Student: The target is a RimJ/RimL family N-acetyltransferase from Arachidicoccus, possibly one domain of it: MAASIPFILVPFGQGDYADFRLLTQSDRVMEMITGSALSEAESKVHFEKVLQQNSIAPGFGNFKIINEQNQEFIGLAKLVLETADDKEVEIGFMLTESYQGKGIATEATRRLLETAGAQKTLTRVKAILDPQNKASRKILVGAGFVSEFVGEIDGLPGEVMSLLL
The starting binder is an antibody Fv: VH: QVQLVQSGAEVKKPGSSVKVSCKASGGTFSRSYVSWVRQAPGQGLEWMGGINFLYDKTNYAQKFQGRVTITADESTSTAYMELSSLRSEDTAVYYCARKYGYFFESIFWGQGTLVTVSS VL: DIQMTQSPSSLSASVGDRVTITCRASQSVLSILNWYQQKPGKAPKLLIYAASSLQSGVPSRFSGSGSGTDFTLTISSLQPEDFATYYCQQTLSTPWTFGQGTKVEIK

A model of the two together, with the target as the first chain:
Amino acid sequence: MAASIPFILVPFGQGDYADFRLLTQSDRVMEMITGSALSEAESKVHFEKVLQQNSIAPGFGNFKIINEQNQEFIGLAKLVLETADDKEVEIGFMLTESYQGKGIATEATRRLLETAGAQKTLTRVKAILDPQNKASRKILVGAGFVSEFVGEIDGLPGEVMSLLL
Amino acid sequence: QVQLVQSGAEVKKPGSSVKVSCKASGGTFSRSYVSWVRQAPGQGLEWMGGINFLYDKTNYAQKFQGRVTITADESTSTAYMELSSLRSEDTAVYYCARKYGYFFESIFWGQGTLVTVSS
Amino acid sequence: DIQMTQSPSSLSASVGDRVTITCRASQSVLSILNWYQQKPGKAPKLLIYAASSLQSGVPSRFSGSGSGTDFTLTISSLQPEDFATYYCQQTLSTPWTFGQGTKVEIK
Repeated sequence: MAASIPFILVPFGQGDYADFRLLTQSDRVMEMITGSALSEAESKVHFEKVLQQNSIAPGFGNFKIINEQNQEFIGLAKLVLETADDKEVEIGFMLTESYQGKGIATEATRRLLETAGAQKTLTRVKAILDPQNKASRKILVGAGFVSEFVGEIDGLPGEVMSLLL
Repeated sequence: QVQLVQSGAEVKKPGSSVKVSCKASGGTFSRSYVSWVRQAPGQGLEWMGGINFLYDKTNYAQKFQGRVTITADESTSTAYMELSSLRSEDTAVYYCARKYGYFFESIFWGQGTLVTVSS
Repeated sequence: DIQMTQSPSSLSASVGDRVTITCRASQSVLSILNWYQQKPGKAPKLLIYAASSLQSGVPSRFSGSGSGTDFTLTISSLQPEDFATYYCQQTLSTPWTFGQGTKVEIK
């Protein structure tokens, strides 16, 4: 189902910390991820990881979701490899609060899955989330993901979902 | 950077107790798991127990049950491990380690605290 | 308790060698297994989580594989900074247990 708001996916770059901070400074956005907003120091550590993941392979990494009509930052979508020769890729998304519930993450997921499917060396897509993150879980189930594991991961509640390509 | 800062080295006598602190710098313990791991000289890593801040639950390895107490003070972002009835074989470096979040995977280790048990 | 057994306990290798370290769990740990590198006097450094996922900032010559009871850490081309002790750890079930370690030494 297409989102009502047109958007584009643009790789994060070094100048994009302020946009990234709009996500990490929000208790509402971070609730089902880290429980609360990140401190500035935590946010900077994670932003460096976002940039490092963009250096693994062309076309993969972390993307800004940008409103095409007004150029507002909507959120982050990711399609991340840990090494260039991995057979599986991790998908994820976070939207600013005002852009949640509008079908944007669903459509971003569809586009990223098309990209993953076009890469013939990939065999599956995975997502890792809190099982109580009902909104994200619903999007992934609707995209054809199945649950592989629900339980504790390093002492915290976790769910691994996957989609075979 | 987010860091875990542990209390300094201690020299203890057999039969006494030691309490090692682990303070989060630049963050909090909410929605995280803090574990304690020790390493005797020339030996491998040994998990002692941990505290789950999401569920307010502590777990202890059976070997240390009854001698180890893990607590926290959330107002100061500090976790504590207390080991009682010390023996010479408790001489080790004691580490705290913290994990939070899946989307932003981070595990941070403290610098270690040497505890020496000698008469 | 879930016992983790690493093999070998130590090995000698040259720069450029492919190094393989195995870890066997006494019962299934699914894919809830970490690999650490530790150099003398330093805290352990996470290399691999969830059996095969590379931690950010870790060189791509490191890889992990396996599920259930049998796991492998591979260093595709050993570098001078890779001489260290390596540990696997399961975190599925308390007590969380480490393997005994594998010391990788220069030949």
Where does it sit?

Tutor: HC CDR3 reaches aromatic side chains toward target Phe20, Leu76, Met94 and Ile128, while both chains meet the loop around target Asp154. Binder residues carry HC or LC, numbered sequentially along each chain; unlabelled residues are the target's. Every structure and outcome here is computed, not measured.

Student: What does the first trial, HC F103V + LC S56Q, do?

Tutor: Predicted affinity decreases sharply, with no reliable pose. HC Phe103 lay against Ile33, Leu76, Lys78 and the Gly92–Met94 strand, a space valine may underfill. LC Ser56 hydrogen-bonded to Gln52, so either substitution could be responsible.

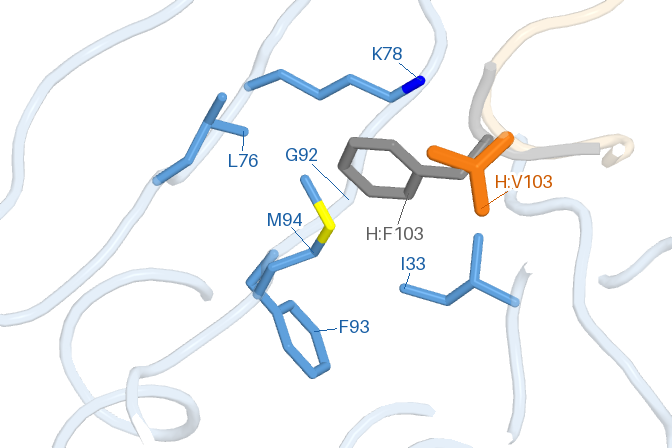
HC F103V near Leu76, Lys78 and Met94, with old side chains gray, new ones orange and target residues blue. Here and below, any dashes link polar atoms that lie close in one sampled model; a bond that most other predictions lack is treated as absent in the text.

Student: And HC Y102N + F103K + F104L + S106N?

Tutor: A large predicted loss, without a trustworthy pose. Three rings go at once. HC Tyr102 also hydrogen-bonded to the Leu156–Gly158 backbone, and HC Phe104 touched Phe20, His46 and Met94. Lysine probably suits the largely nonpolar surroundings of HC 103 poorly.

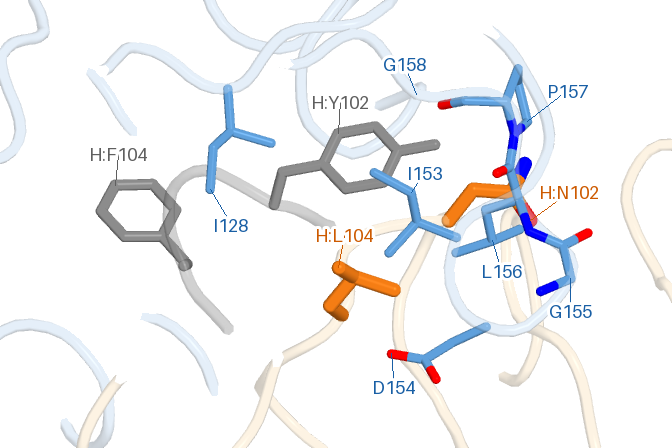
HC Y102N + F104L overlaid on the earlier pose, with Ile128 and Ile153–Gly158.

Student: What about HC F103Y + E105D + LC L54A?

Tutor: It is predicted to bind far more weakly, and its placement is uncertain. HC Glu105 only grazed Ile128, and LC Leu54 rested on Glu82. The snug site around HC Phe103 may not accommodate a hydroxyl, though that substitution isn't isolated.

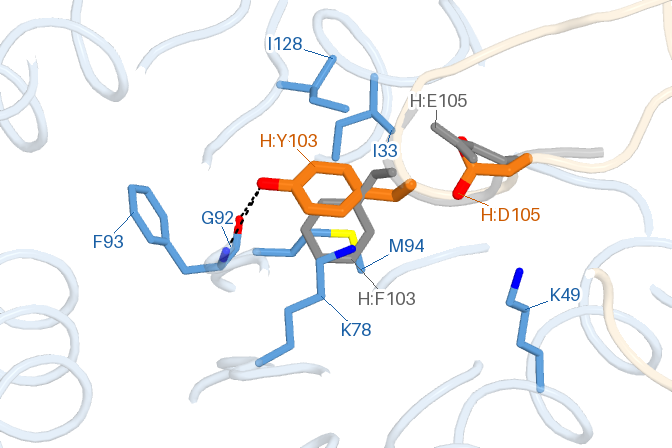
HC F103Y + E105D near Ile33, Lys78, Met94 and Ile128.

Student: HC Y102N + F104I?

Tutor: This is expected to reduce affinity greatly, and no dependable pose emerges. Asparagine and isoleucine offer less surface than the rings that covered Ile128, Pro157, Phe20 and Met94, which may explain it.

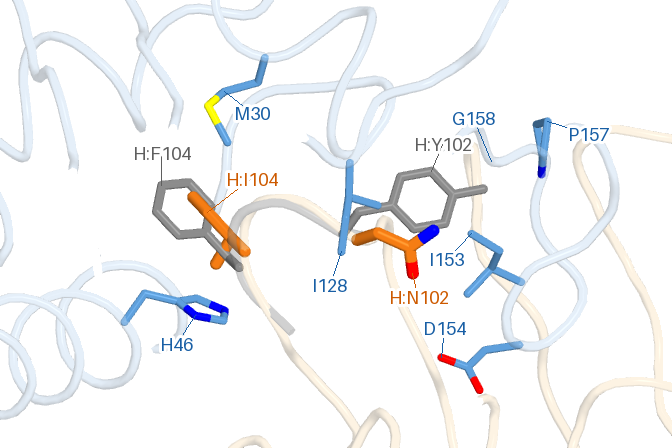
HC Y102N + F104I near His46, Ile128 and Pro157.

Student: How about HC Y33F + Y102N + F104W + LC Y49L?

Tutor: Predicted affinity falls steeply, with the pose unresolved. HC Tyr33 touched Gly155, while LC Tyr49 hardly met the target. HC Y102N recurs in these losses, but always alongside a substitution at HC 104, so their effects can't be separated.

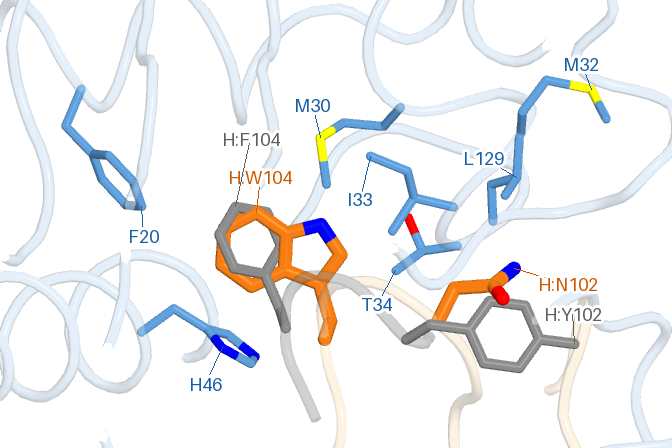
HC F104W + Y102N near Phe20, Met30, His46 and Leu129.

Student: Take HC G26F + Y33L + Y100F + LC S52R.

Tutor: It is predicted to bind more weakly, again with no credible pose. HC Tyr100 gives up the hydroxyl available for its bond to His46. HC Gly26 bonded to Ser39 through its backbone, which a bulky replacement might disturb.

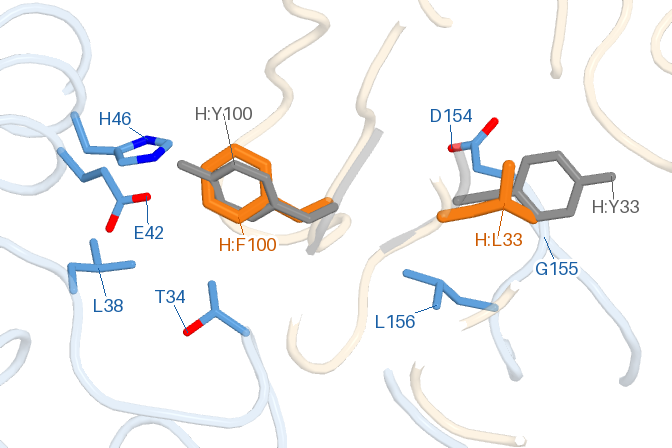
HC Y100F + Y33L near Thr34, His46 and Gly155.

Student: What follows from HC N52A + E105P?

Tutor: Predicted affinity is essentially unchanged, so the parent sequence stays. Alanine forfeits HC Asn52's hydrogen bond to the Gly155 backbone, and proline makes no lasting contact. HC Lys57 gains a salt bridge to Glu152 as HC Arg98 loses one to Glu42, perhaps an even trade.

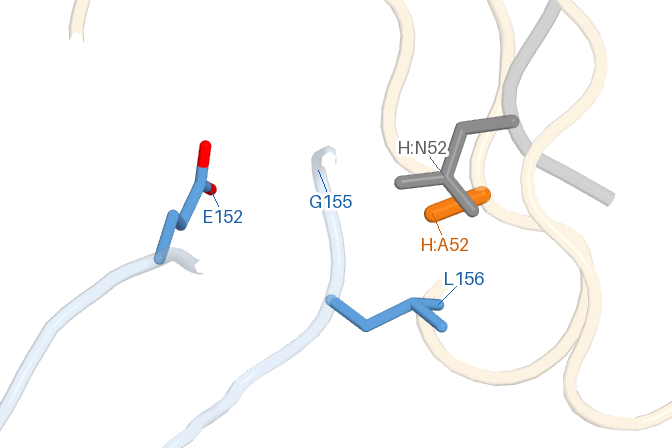
HC N52A near Glu152, Gly155 and Leu156.

Student: And HC R98N + LC L54N + T91Y?

Tutor: A large loss is predicted, with no reliable pose. Asparagine cannot reproduce HC Arg98's salt bridge to Glu42. LC Thr91 hydrogen-bonded to Asp154, where tyrosine may be too bulky.

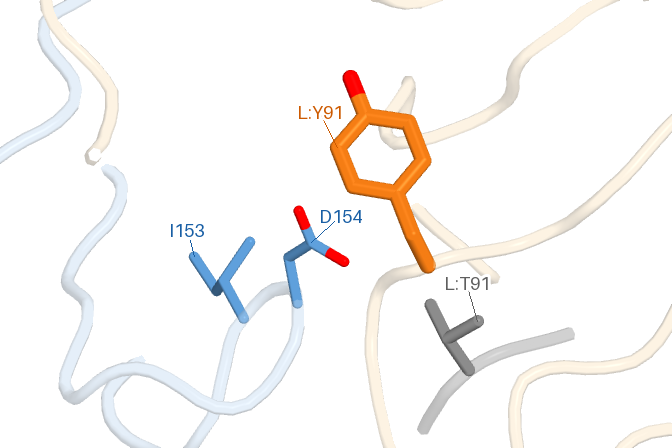
LC T91Y beside Ile153 and Asp154.

Student: What about HC I107F + LC T91S + W96Y?

Tutor: This is expected to enhance affinity, and it becomes the parent sequence. HC Phe107 reaches Asp154, which isoleucine did not. LC Ser91 keeps the Asp154 hydrogen bond and adds another between backbones, while LC Tyr96 bonds to the Gly155 backbone. Together they plausibly hold this loop better.

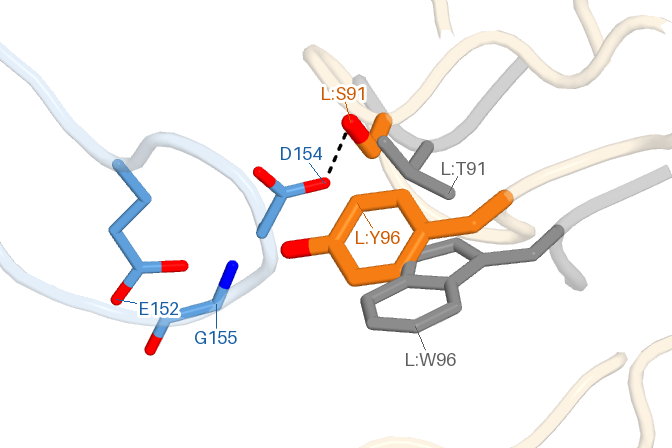
LC T91S + W96Y near Glu152, Asp154 and Gly155.

Student: HC S32M + Y100H + S106H + LC S52Y?

Tutor: Predicted affinity drops greatly, and the pose is doubtful. In the parent sequence, HC Tyr100 bonds to Glu42 and HC Ser106 to His46. Three serines become much larger residues, so crowding is one possible cause.

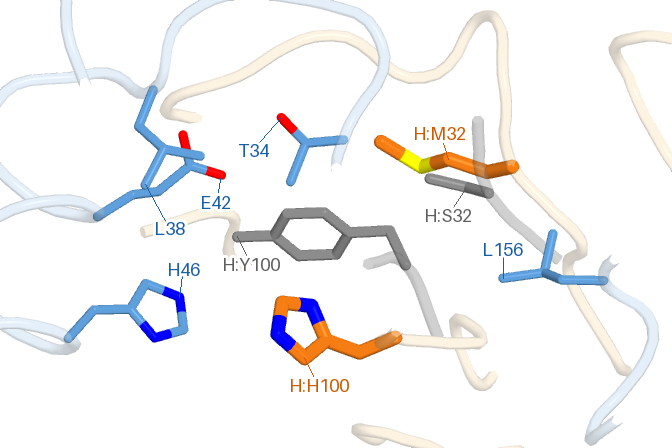
HC Y100H + S32M overlaid on the earlier pose, with Thr34, Glu42 and Leu156.

Student: How does HC E105P + LC L92M fare?

Tutor: It is predicted to bind more tightly, and both substitutions carry forward. LC Met92 lies on Phe149 as leucine did, and HC Pro105 just brushes His46. HC Tyr102 shifts from Ile128 and Ile153 toward Ile33. Proline might stiffen the loop, but it was in an earlier neutral pair, and the contacts don't settle the cause.

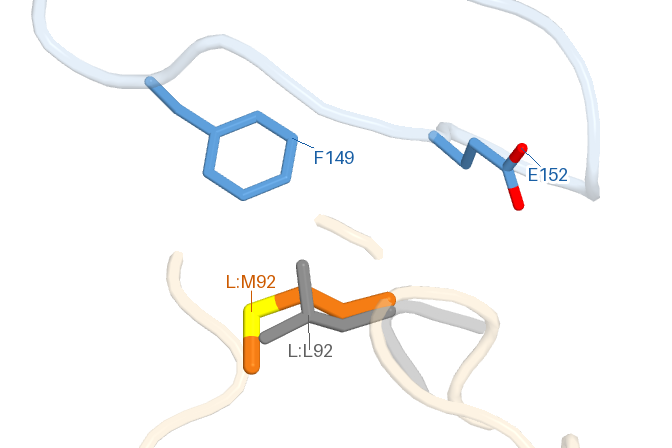
LC L92M near Phe149 and Glu152.

Student: And HC Y55S + LC Y96V?

Tutor: No appreciable change is predicted, so neither is kept. HC 55 loses Pro157, LC 96 loses Gly155, and HC Asn52's bond to Gly155 disappears. These contacts seem dispensable here.

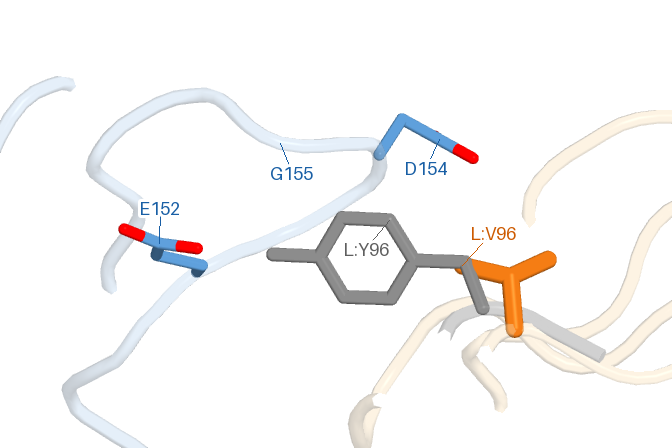
LC Y96V near Glu152, Asp154 and Gly155.

Student: What of HC S30G + L54I + Y100L?

Tutor: Predicted affinity increases, giving a new parent sequence. HC Leu100 still meets Thr34 but drops the Glu42 bond, so tyrosine's hydroxyl appears unnecessary. HC Ile54 stays on Pro157. HC Arg31 gains a backbone bond to Thr34, perhaps eased by the neighbouring glycine, and HC Tyr102 returns to Ile128 and Ile153.

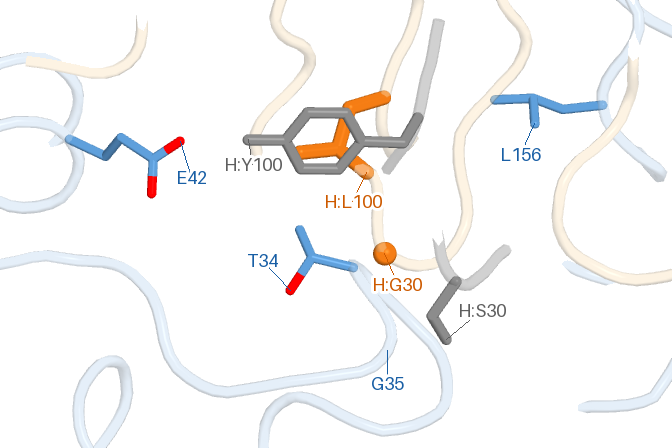
HC Y100L + S30G near Thr34, Gly35 and Glu42.

Student: HC F104Y + LC S91Q?

Tutor: Predicted affinity holds about level, and the parent sequence stands. HC Tyr104 keeps phenylalanine's contacts, adds Lys49 and Val50, and hydrogen-bonds to Asn62. LC Gln91 preserves the Asp154 bonds. HC Tyr102 leaves Ile128 and Ile153, possibly offsetting the additions.

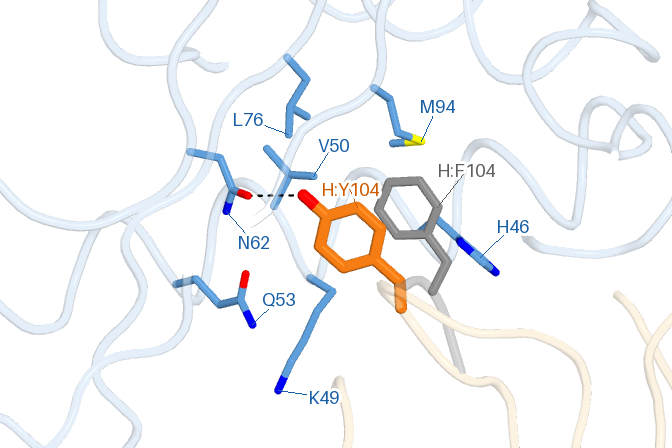
HC F104Y near His46, Val50, Asn62 and Met94.

Student: What happens with HC G30D + LC S56K + Y96I?

Tutor: The pose is retained, but a large loss is predicted, despite a new salt bridge from LC Lys56 to Glu48. HC Asp30 touches Gly35, and LC Ile96 abandons Asp154 and Gly155. Valine at LC 96 also lost contact without a predicted penalty, so the contacts leave this unexplained.

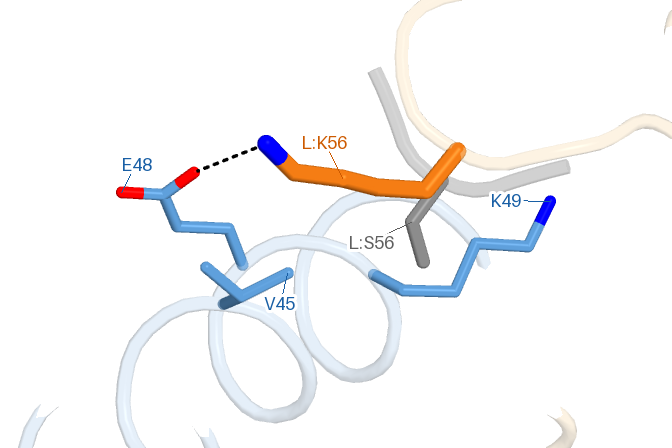
LC S56K near Val45, Glu48 and Lys49.

Student: And HC D56G + Y102H + LC L30R + T94S?

Tutor: A predicted gain, and all four are kept. LC Arg30 retains leucine's contact with Phe149 and adds a salt bridge to Glu148. HC His102 makes fewer backbone bonds than tyrosine but keeps the one to Pro157 and still meets Ile128 and Ile153. The other two positions make no steady contact. The added charge pair may help, though it isn't isolated.

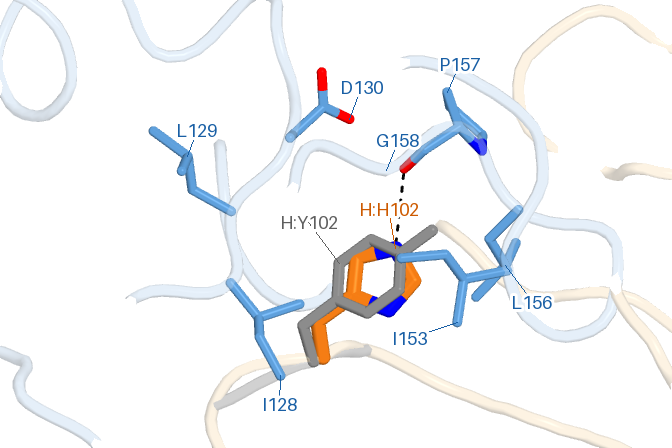
HC Y102H near Ile128, Ile153 and Leu156–Gly158.

Student: Which design is best overall?

Tutor: That last one, predicted to bind far more tightly than the start, with a confidently modelled interface. It carries HC S30G + L54I + D56G + Y100L + Y102H + E105P + I107F and LC L30R + T91S + L92M + T94S + W96Y: VH: QVQLVQSGAEVKKPGSSVKVSCKASGGTFGRSYVSWVRQAPGQGLEWMGGINFIYGKTNYAQKFQGRVTITADESTSTAYMELSSLRSEDTAVYYCARKLGHFFPSFFWGQGTLVTVSS VL: DIQMTQSPSSLSASVGDRVTITCRASQSVRSILNWYQQKPGKAPKLLIYAASSLQSGVPSRFSGSGSGTDFTLTISSLQPEDFATYYCQQSMSSPYTFGQGTKVEIK

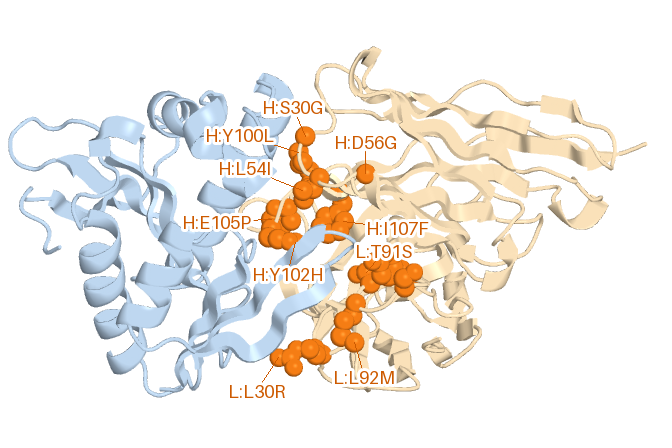
The final complex, with the target pale blue, the binder pale orange and side chains that differ from the start as orange spheres.

Student: What does this target want from a binder?

Tutor: The predictions favor three rings in HC CDR3: tyrosine or histidine at 102 against Ile128 and Ile153, phenylalanine at 103 against Leu76 and Met94, and phenylalanine or tyrosine at 104 against Phe20 and His46. Leucine suffices at HC 100, beside Thr34.

They also favor surrounding Asp154 with HC Lys99, HC Phe107 and a hydrogen-bonding residue such as serine at LC 91. Arginines at HC 31, HC 98 and LC 30 complement Asp130, Glu42 and Glu148.

They argue against stripping out the central rings, putting tyrosine at LC 91, or enlarging several small interface residues together, though all of that evidence comes from combined substitutions. An extra contact, even a salt bridge, does not guarantee a predicted gain.